Minibinder design against ribonuclease VapC22

The surface that the binder covered on ribonuclease VapC22, from Pirellulimonas nuda, was a largely helical patch of aromatic and aliphatic side chains, bordered by loops carrying charged residues. The 65-residue starting minibinder lay across it with its first and third helices. All structures and binding effects described here were computed, and none was measured.

Target sequence: MTVLRDSHTVFWAMLDDARLSTAARVIINDRDNRCLVSPVSHWEMALKISVNKYEINDDFEAMWEEALSRFDVLPIEPRHTGRLIALPFHHKDPFDRMLVAQALAEGIPLVSADRQLDAYAVERLW

Starting binder: QSSEKLSQEEVMELLLEALKEYKKTGNKEALENALKTLYKRVEDKGVFAFLIDAMYYELEEEENQ

Backbone model:
Amino acid sequence: MTVLRDSHTVFWAMLDDARLSTAARVIINDRDNRCLVSPVSHWEMALKISVNKYEINDDFEAMWEEALSRFDVLPIEPRHTGRLIALPFHHKDPFDRMLVAQALAEGIPLVSADRQLDAYAVERLW
Amino acid sequence: QSSEKLSQEEVMELLLEALKEYKKTGNKEALENALKTLYKRVEDKGVFAFLIDAMYYELEEEENQ
């Protein structure tokens, strides 16, 4: 299957973090699956660093560029932003809303621990 | 003018530079002028609208903490 990762899933998988669920780990490590990463997750972290919500001692841009070189990227396209405009406003996080919009537009599940996303019509896997 | 269109990556870089300057100075008018200038150079207006919304979302939460 093809799936989209949310931002936390991307970072937890890269760091081999224990917060990555067993099911999510099985999904993203299955070589029959195509696990996509969105530039939204890069932009989310870059913005949060810029407003001092995160502190990173490493060169974040170099680390992110290396990660993207290893992953299949789902670029943001007009069909994604068009879906975002029509998306019901169930919560305020714009990054999660764009990821949901991308997943819905592509007809693929979203791998995410965030139960608030169950308010949307997206299939959430965790 | 139109030959100066920016990639999504370049837009993000310039937006982050404008935000960094705003964090140093507190000059909201200068930030807004920088965003208006970026808007003229953006090819995909929908992605830019998303980025602006995301930037203000993060700024608003910081200011309320």

Each design was made from the best one so far, called the parent, and compared with it. Changed residues always belonged to the binder, and the residues they touched to the target.

The first design changed Gln8 to Arg and Tyr57 to Ala. Gln8 had rested against the target's Trp43 and hydrogen-bonded to the backbone of Ile76, while Tyr57 had covered the target's Lys92, Asp93 and Pro94. Predicted affinity fell sharply, and the parent was kept. The model could not place the binder with confidence. Disturbing contacts at both ends of the interface may have been too much, but neither change could be blamed individually.

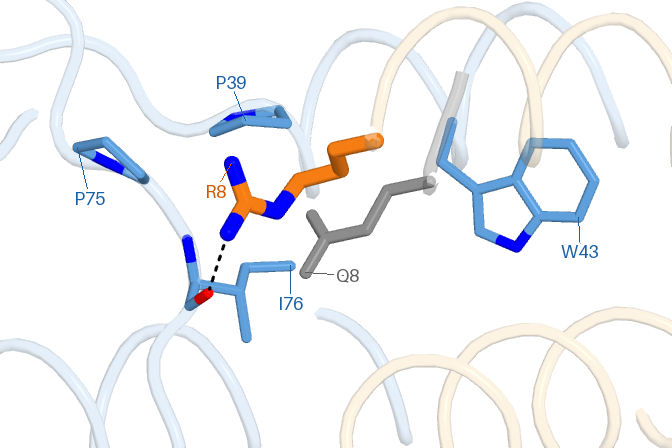
Gln8 to Arg near the target's Trp43 and Ile76, with the old side chain gray, the new one orange and target residues blue. Throughout, dashed lines are the polar contacts of just the one model drawn; the description keeps to bonds found in a majority of the models.

Lys23, in the first helix, had only grazed the target's Ser50, Val51 and Asn52. Changing Lys23 to Met was predicted to boost binding, and this design became the parent. The methionine settled against the target's Val51, probably because a flexible, uncharged side chain suited that nonpolar surface better than one ending in a charge.

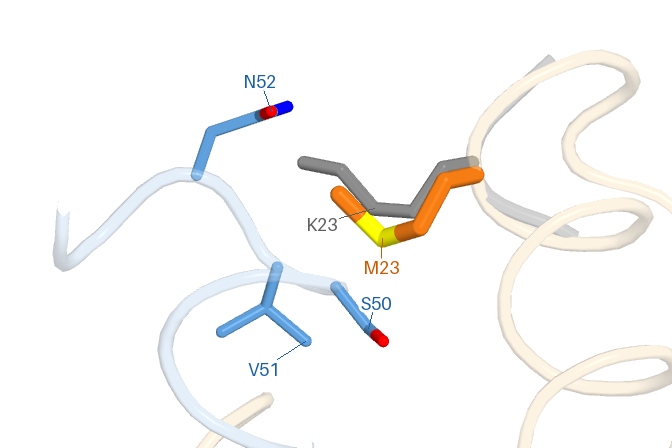
Lys23 to Met beside the target's Ser50, Val51 and Asn52.

Leu19 to Ala was paired with Phe50 to Leu. Leu19 had leaned on the target's Ser50 and Val51, and Phe50 had sat among its Val40, Trp43, Leu84, Pro94, Phe95 and Met98. The result was expected to be a much weaker binder and was dropped. Ala19 merely brushed the target's Leu47, and Leu50 reached only Thr81, Leu84 and Met98. Both changes removed nonpolar bulk, for which small gains by the binder's Gln8 and Met12 apparently could not compensate.

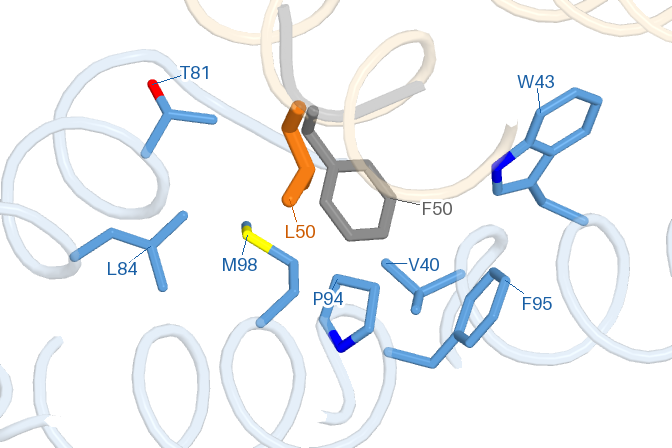
Phe50 to Leu among target residues including Trp43, Leu84, Phe95 and Met98.

The next design changed Asp44 to Arg and Ala54 to Arg. Asp44, in a loop, had skimmed the target's Glu77, Pro78 and Thr81, while Ala54 had fitted against its Pro94 and Phe95. The pair was predicted to be severely damaging, so the parent stood. No reliable binding arrangement emerged. A long, charged side chain at position 54 plausibly had no room, though Arg44 may also have contributed.

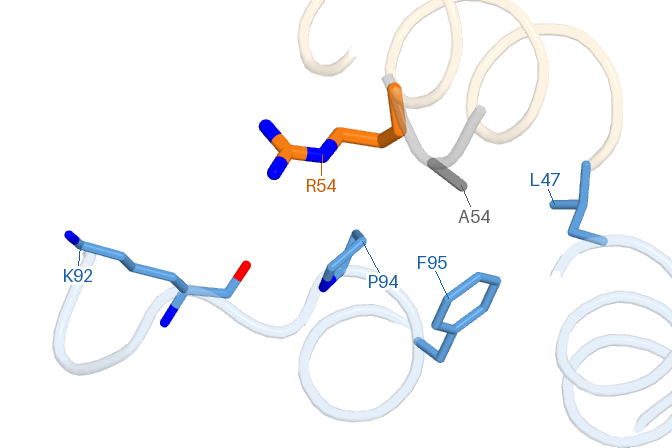
Ala54 to Arg, laid onto the earlier design's pose, near the target's Leu47, Lys92, Pro94 and Phe95.

Met23 to Lys was combined with Val47 to Ile. Met23 had contacted the target's Val51, and Val47 its Trp43 and Ile76. By the model, this design was less likely to bind, and it was set aside. Ile47 kept the valine's partners, but Lys23 again made only glancing contact, and the binder's Phe50 lost the target's Leu84. Undoing the earlier gain at position 23 was the simplest explanation.

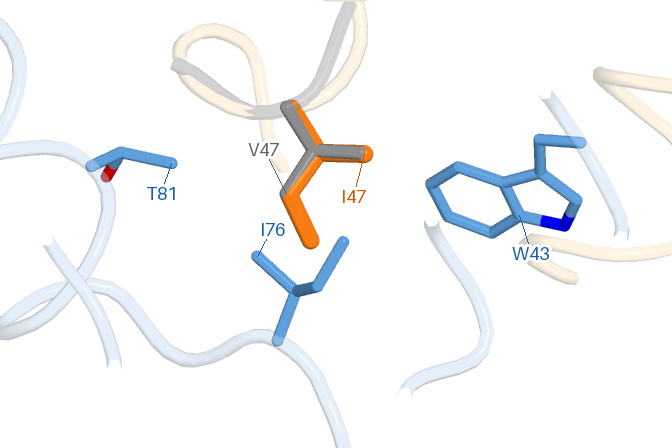
Val47 to Ile beside the target's Trp43, Ile76 and Thr81.

Another design changed Asp44 to Glu, at the fringe of the target's Glu77, Pro78 and Thr81, and Ala54 to Leu, facing its Pro94 and Phe95. Predicted affinity fell steeply, and neither change was kept. Again the binder had no dependable position on the target. Leucine is nonpolar, so the similar result with arginine suggested that size at position 54 was the difficulty, although both designs had also altered position 44.

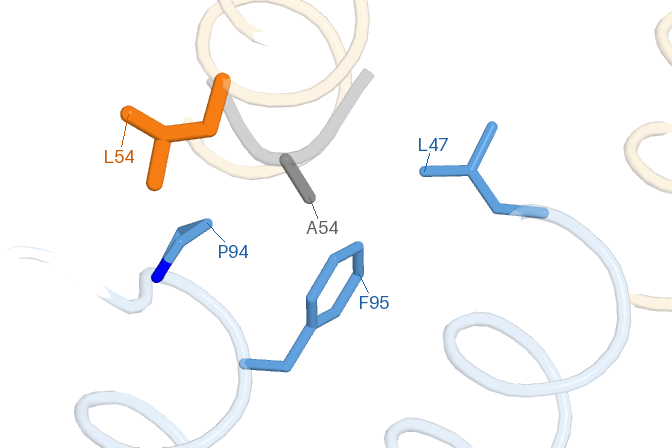
Ala54 to Leu near the target's Leu47, Pro94 and Phe95.

Val47 to Ile returned alongside Asp53 to Glu. Val47 had touched the target's Trp43 and Ile76, and Asp53 had just reached its Pro94. The pair was predicted to be tolerated without benefit, leaving the parent in place. Ile47 now met the target's Ile76 and Glu77, Glu53 made no lasting contact, and the binder's Phe50 again lost Leu84. This supported the idea that Lys23 had caused the earlier decline seen with Ile47.

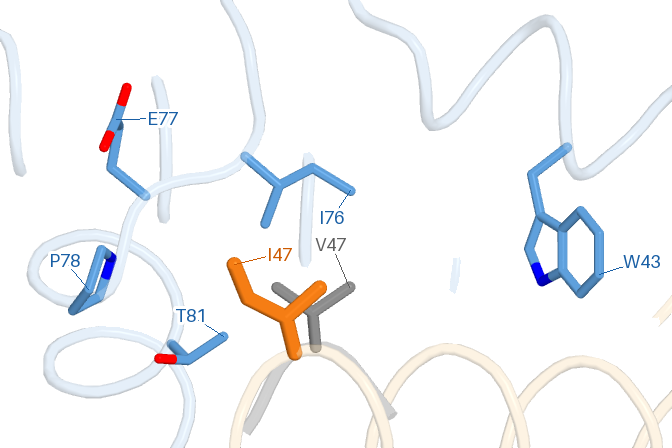
Val47 to Ile near the target's Trp43, Ile76, Glu77 and Pro78.

Glu62 to Ala altered a residue that had been in faint contact with the target's Lys53. Predicted affinity held about level, and the change was not adopted. Ala62 lay against the target's Val51, while the binder's Glu58 lost a backbone hydrogen bond with Lys53. The small gain and loss may have cancelled.

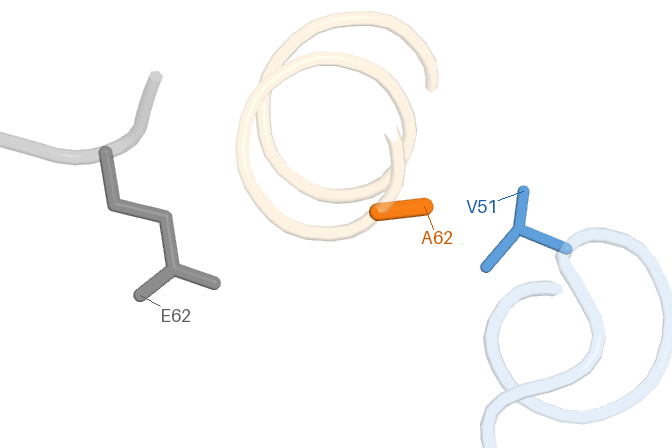
Glu62 to Ala by the target's Val51, with the old binder laid onto the new pose.

Asp44 to Glu was then paired with Glu58 to Val. Asp44 had hovered by the target's Glu77, Pro78 and Thr81. Glu58 had lain against the target's Lys48 and Phe95, formed salt bridges with Lys48 and Lys53, and made a backbone hydrogen bond with Lys53. Predicted affinity rose, and both changes entered the new parent. Val58 nestled among the target's Leu47, Lys48, Val51 and Phe95, Glu44 rested on Pro78, and the binder's Glu62 gained Val51. Nonpolar packing may have been worth more than the salt bridges, which compete with water, but the credit could not be divided. Glu44's presence here also pointed to Leu54 as the cause of the earlier collapse.

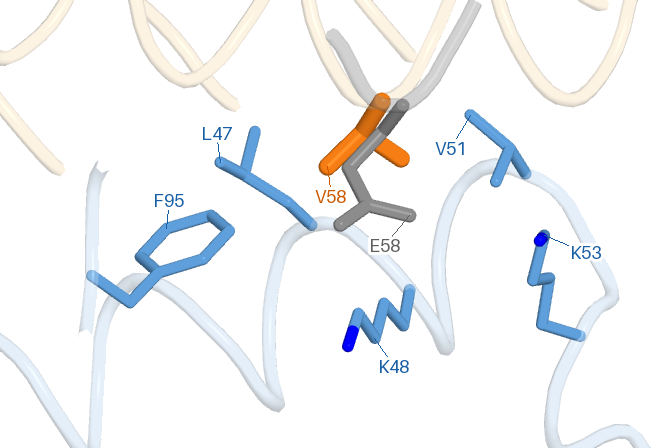
Glu58 to Val among the target's Leu47, Lys48, Val51, Lys53 and Phe95.

The following design changed Ala54 to Ser and Glu62 to Ala. In the parent, these residues touched the target's Phe95 and Val51, respectively. The combination was predicted to be advantageous and took over as parent. Ser54 hydrogen-bonded to the target's Trp43 while contacting Pro94 and Phe95, and Ala62 stayed on Val51. Serine probably offered a polar partner for the tryptophan while remaining small enough to fit. Since Ala62 alone had been neutral, Ser54 was the likelier contributor, though that test had used a different parent.

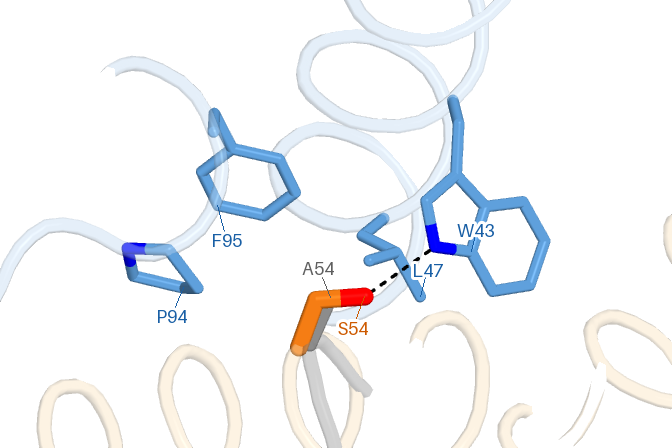
Ala54 to Ser beside the target's Trp43, Leu47, Pro94 and Phe95.

Val11 to Ser changed a first-helix residue with no persistent target contact. Predicted affinity hardly moved, and the parent remained. The serine stayed clear of the target too, which probably explained the indifference.

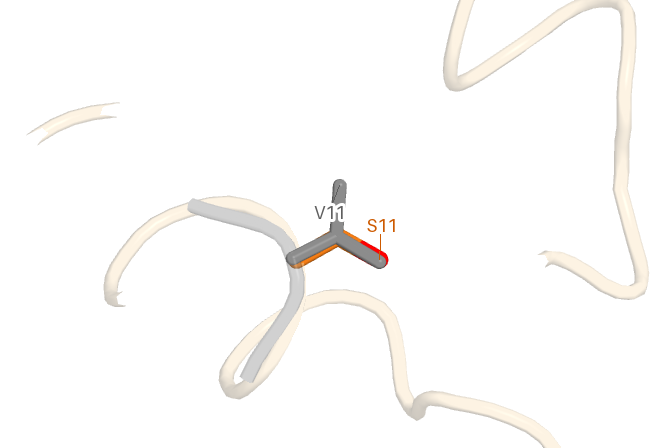
Val11 to Ser, with no target residue near enough to be drawn.

Glu10 to Gln came with Tyr57 to Trp. Glu10 had been off the interface, while Tyr57 lay over the target's Lys92, Pro94 and Phe95. The design was expected to bind about as well as the parent and did not replace it. Gln10 found no partner, Trp57 exchanged the target's Lys92 for Asp93, and the binder's Val47 lost Thr81. One aromatic ring system seemed to cover this loop edge as well as the other.

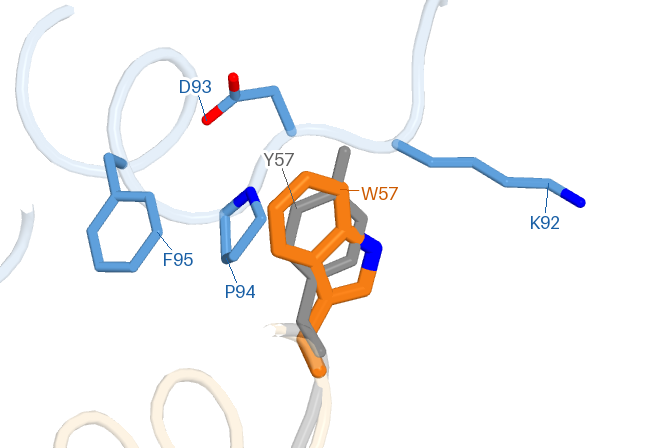
Tyr57 to Trp over the target's Lys92, Asp93, Pro94 and Phe95.

Ser7 to Asp, at a loop position without regular target contact, was also combined with Tyr57 to Trp, at the site over the target's Lys92, Pro94 and Phe95. The model found binding about equally likely, so the parent was retained. Asp7 remained away from the target, and Trp57 again covered Asp93, Pro94 and Phe95, apparently an even trade.

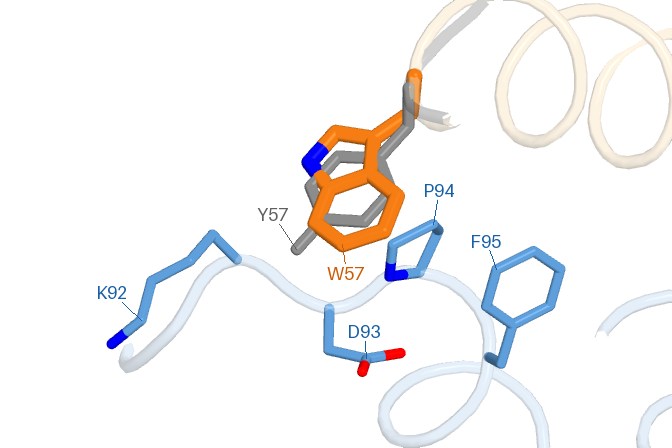
Tyr57 to Trp, from the design with Asp7, near the target's Lys92, Asp93, Pro94 and Phe95.

Val42 to Ala, at another loop position clear of the target, accompanied Tyr57 to Trp over the same patch. These changes were predicted to be tolerated with no real gain and were not carried forward. Ala42 made no stable contact, Trp57 took the same partners as before, and the binder's Val47 lost the target's Thr81. The larger ring evidently added little.

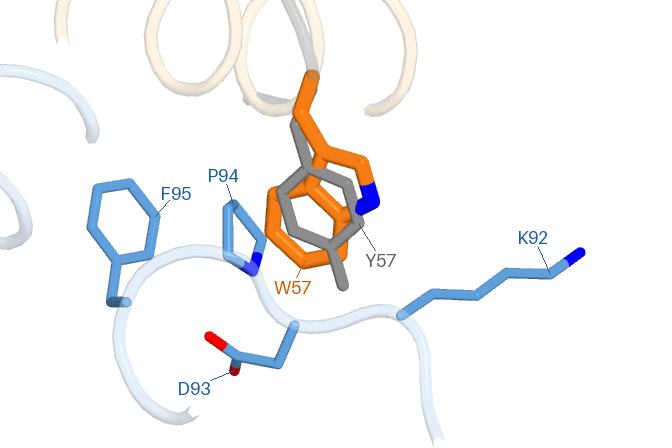
Tyr57 to Trp, from the design with Ala42, near the target's Lys92, Asp93, Pro94 and Phe95.

Leu19 to Tyr was tried with Glu44 to Met. Leu19 had contacted the target's Ser50 and Val51, and Glu44 its Pro78. Predicted affinity was essentially unchanged, as was the choice of parent. Tyr19 lay against the target's Leu47 and Ser50 and hydrogen-bonded to the Leu47 backbone, but gave up Val51, while the binder's Leu16 lost Leu47. The new bond may only have offset the lost packing. Met44 stayed on Pro78, suggesting that this contact needed no charge.

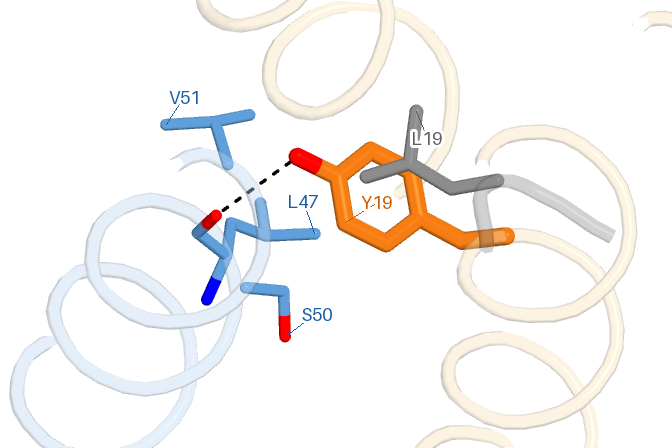
Leu19 to Tyr beside the target's Leu47, Ser50 and Val51.

Leu16 to Phe was joined with Phe50 to Tyr. Leu16 had touched the target's Trp43, Ala46 and Leu47, and Phe50 its Val40, Ile76, Pro94 and Met98. The pair was predicted to diminish binding and was discarded. Phe16 retained only Ala46, and the binder's Leu19 slipped off Val51. Tyr50 traded the target's Val40 for Leu84 and hydrogen-bonded to the Pro94 backbone. Either poorer packing along the first helix or a hydroxyl in a greasy pocket could have been responsible.

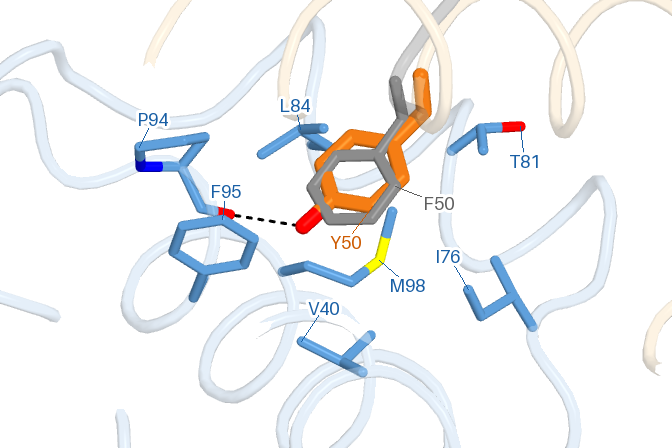
Phe50 to Tyr among target residues including Val40, Ile76, Leu84, Pro94 and Met98.

Met12 to Leu and Lys20 to Leu altered residues resting on the target's Trp43 and Ser50, respectively. This design was expected to be a far weaker binder, and the parent was kept. Both leucines held the same partners, the binder's Leu51 gained a backbone hydrogen bond with Trp43, and Leu19 lost the target's Val51. These modest shifts did not explain so large a fall.

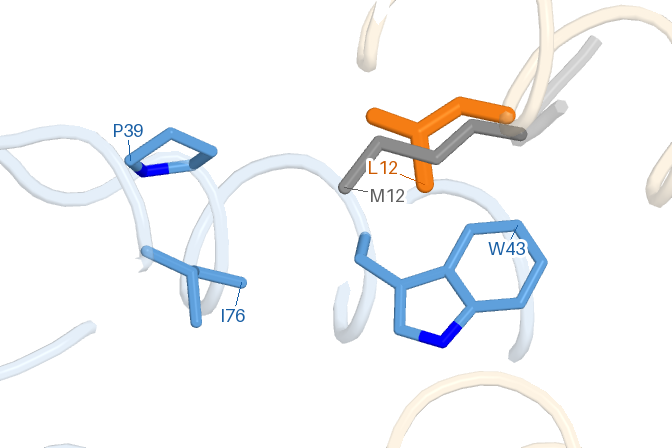
Met12 to Leu near the target's Pro39, Trp43 and Ile76.

The best design overall carried Lys23 to Met, Asp44 to Glu, Ala54 to Ser, Glu58 to Val and Glu62 to Ala. It was expected to be a much stronger binder than the start, and its interface was modelled with confidence.

Best binder: QSSEKLSQEEVMELLLEALKEYMKTGNKEALENALKTLYKRVEEKGVFAFLIDSMYYVLEEAENQ

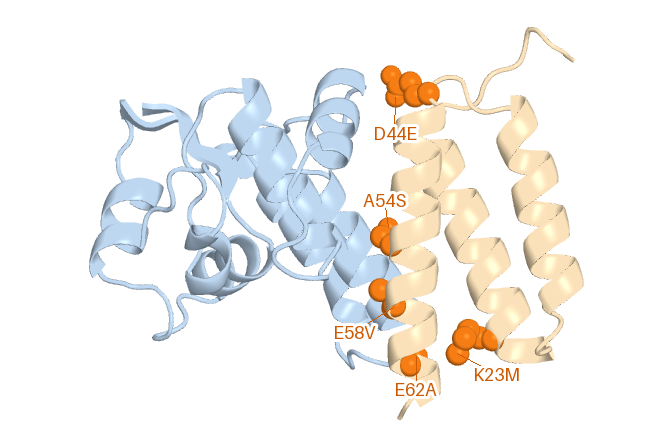
The whole final complex, with the target pale blue, the binder pale orange and the side chains that differ from the start as orange spheres.

Overall, the predictions favored nonpolar coverage of the target's Trp43, Leu47 and Val51, supplied by the binder's Met12, Leu15, Leu16, Leu19, Met23, Leu51, Met55, Val58 and Ala62. The clearest single preference was for methionine over lysine at binder position 23. The favored design also had phenylalanine at position 50, in the pocket formed by the target's Val40, Ile76, Pro94 and Met98, a small residue at 54, with serine able to hydrogen-bond to the target's Trp43, and an aromatic residue at 57 over the target's Pro94 and Phe95. At the edges, the binder's Gln8 bonded to the target's Ile76 backbone, Glu61 paired with its Lys53, and Glu44 or Met44 covered its Pro78.

The predictions argued most consistently against bulk at binder position 54. They also disfavored designs that shrank positions 19 and 50 together, or that paired Arg8 with Ala57, Phe16 with Tyr50, or Leu12 with Leu20, although the responsible change in each pair was not isolated. Changes away from the interface, at binder positions 7, 10, 11 and 42, appeared to offer little.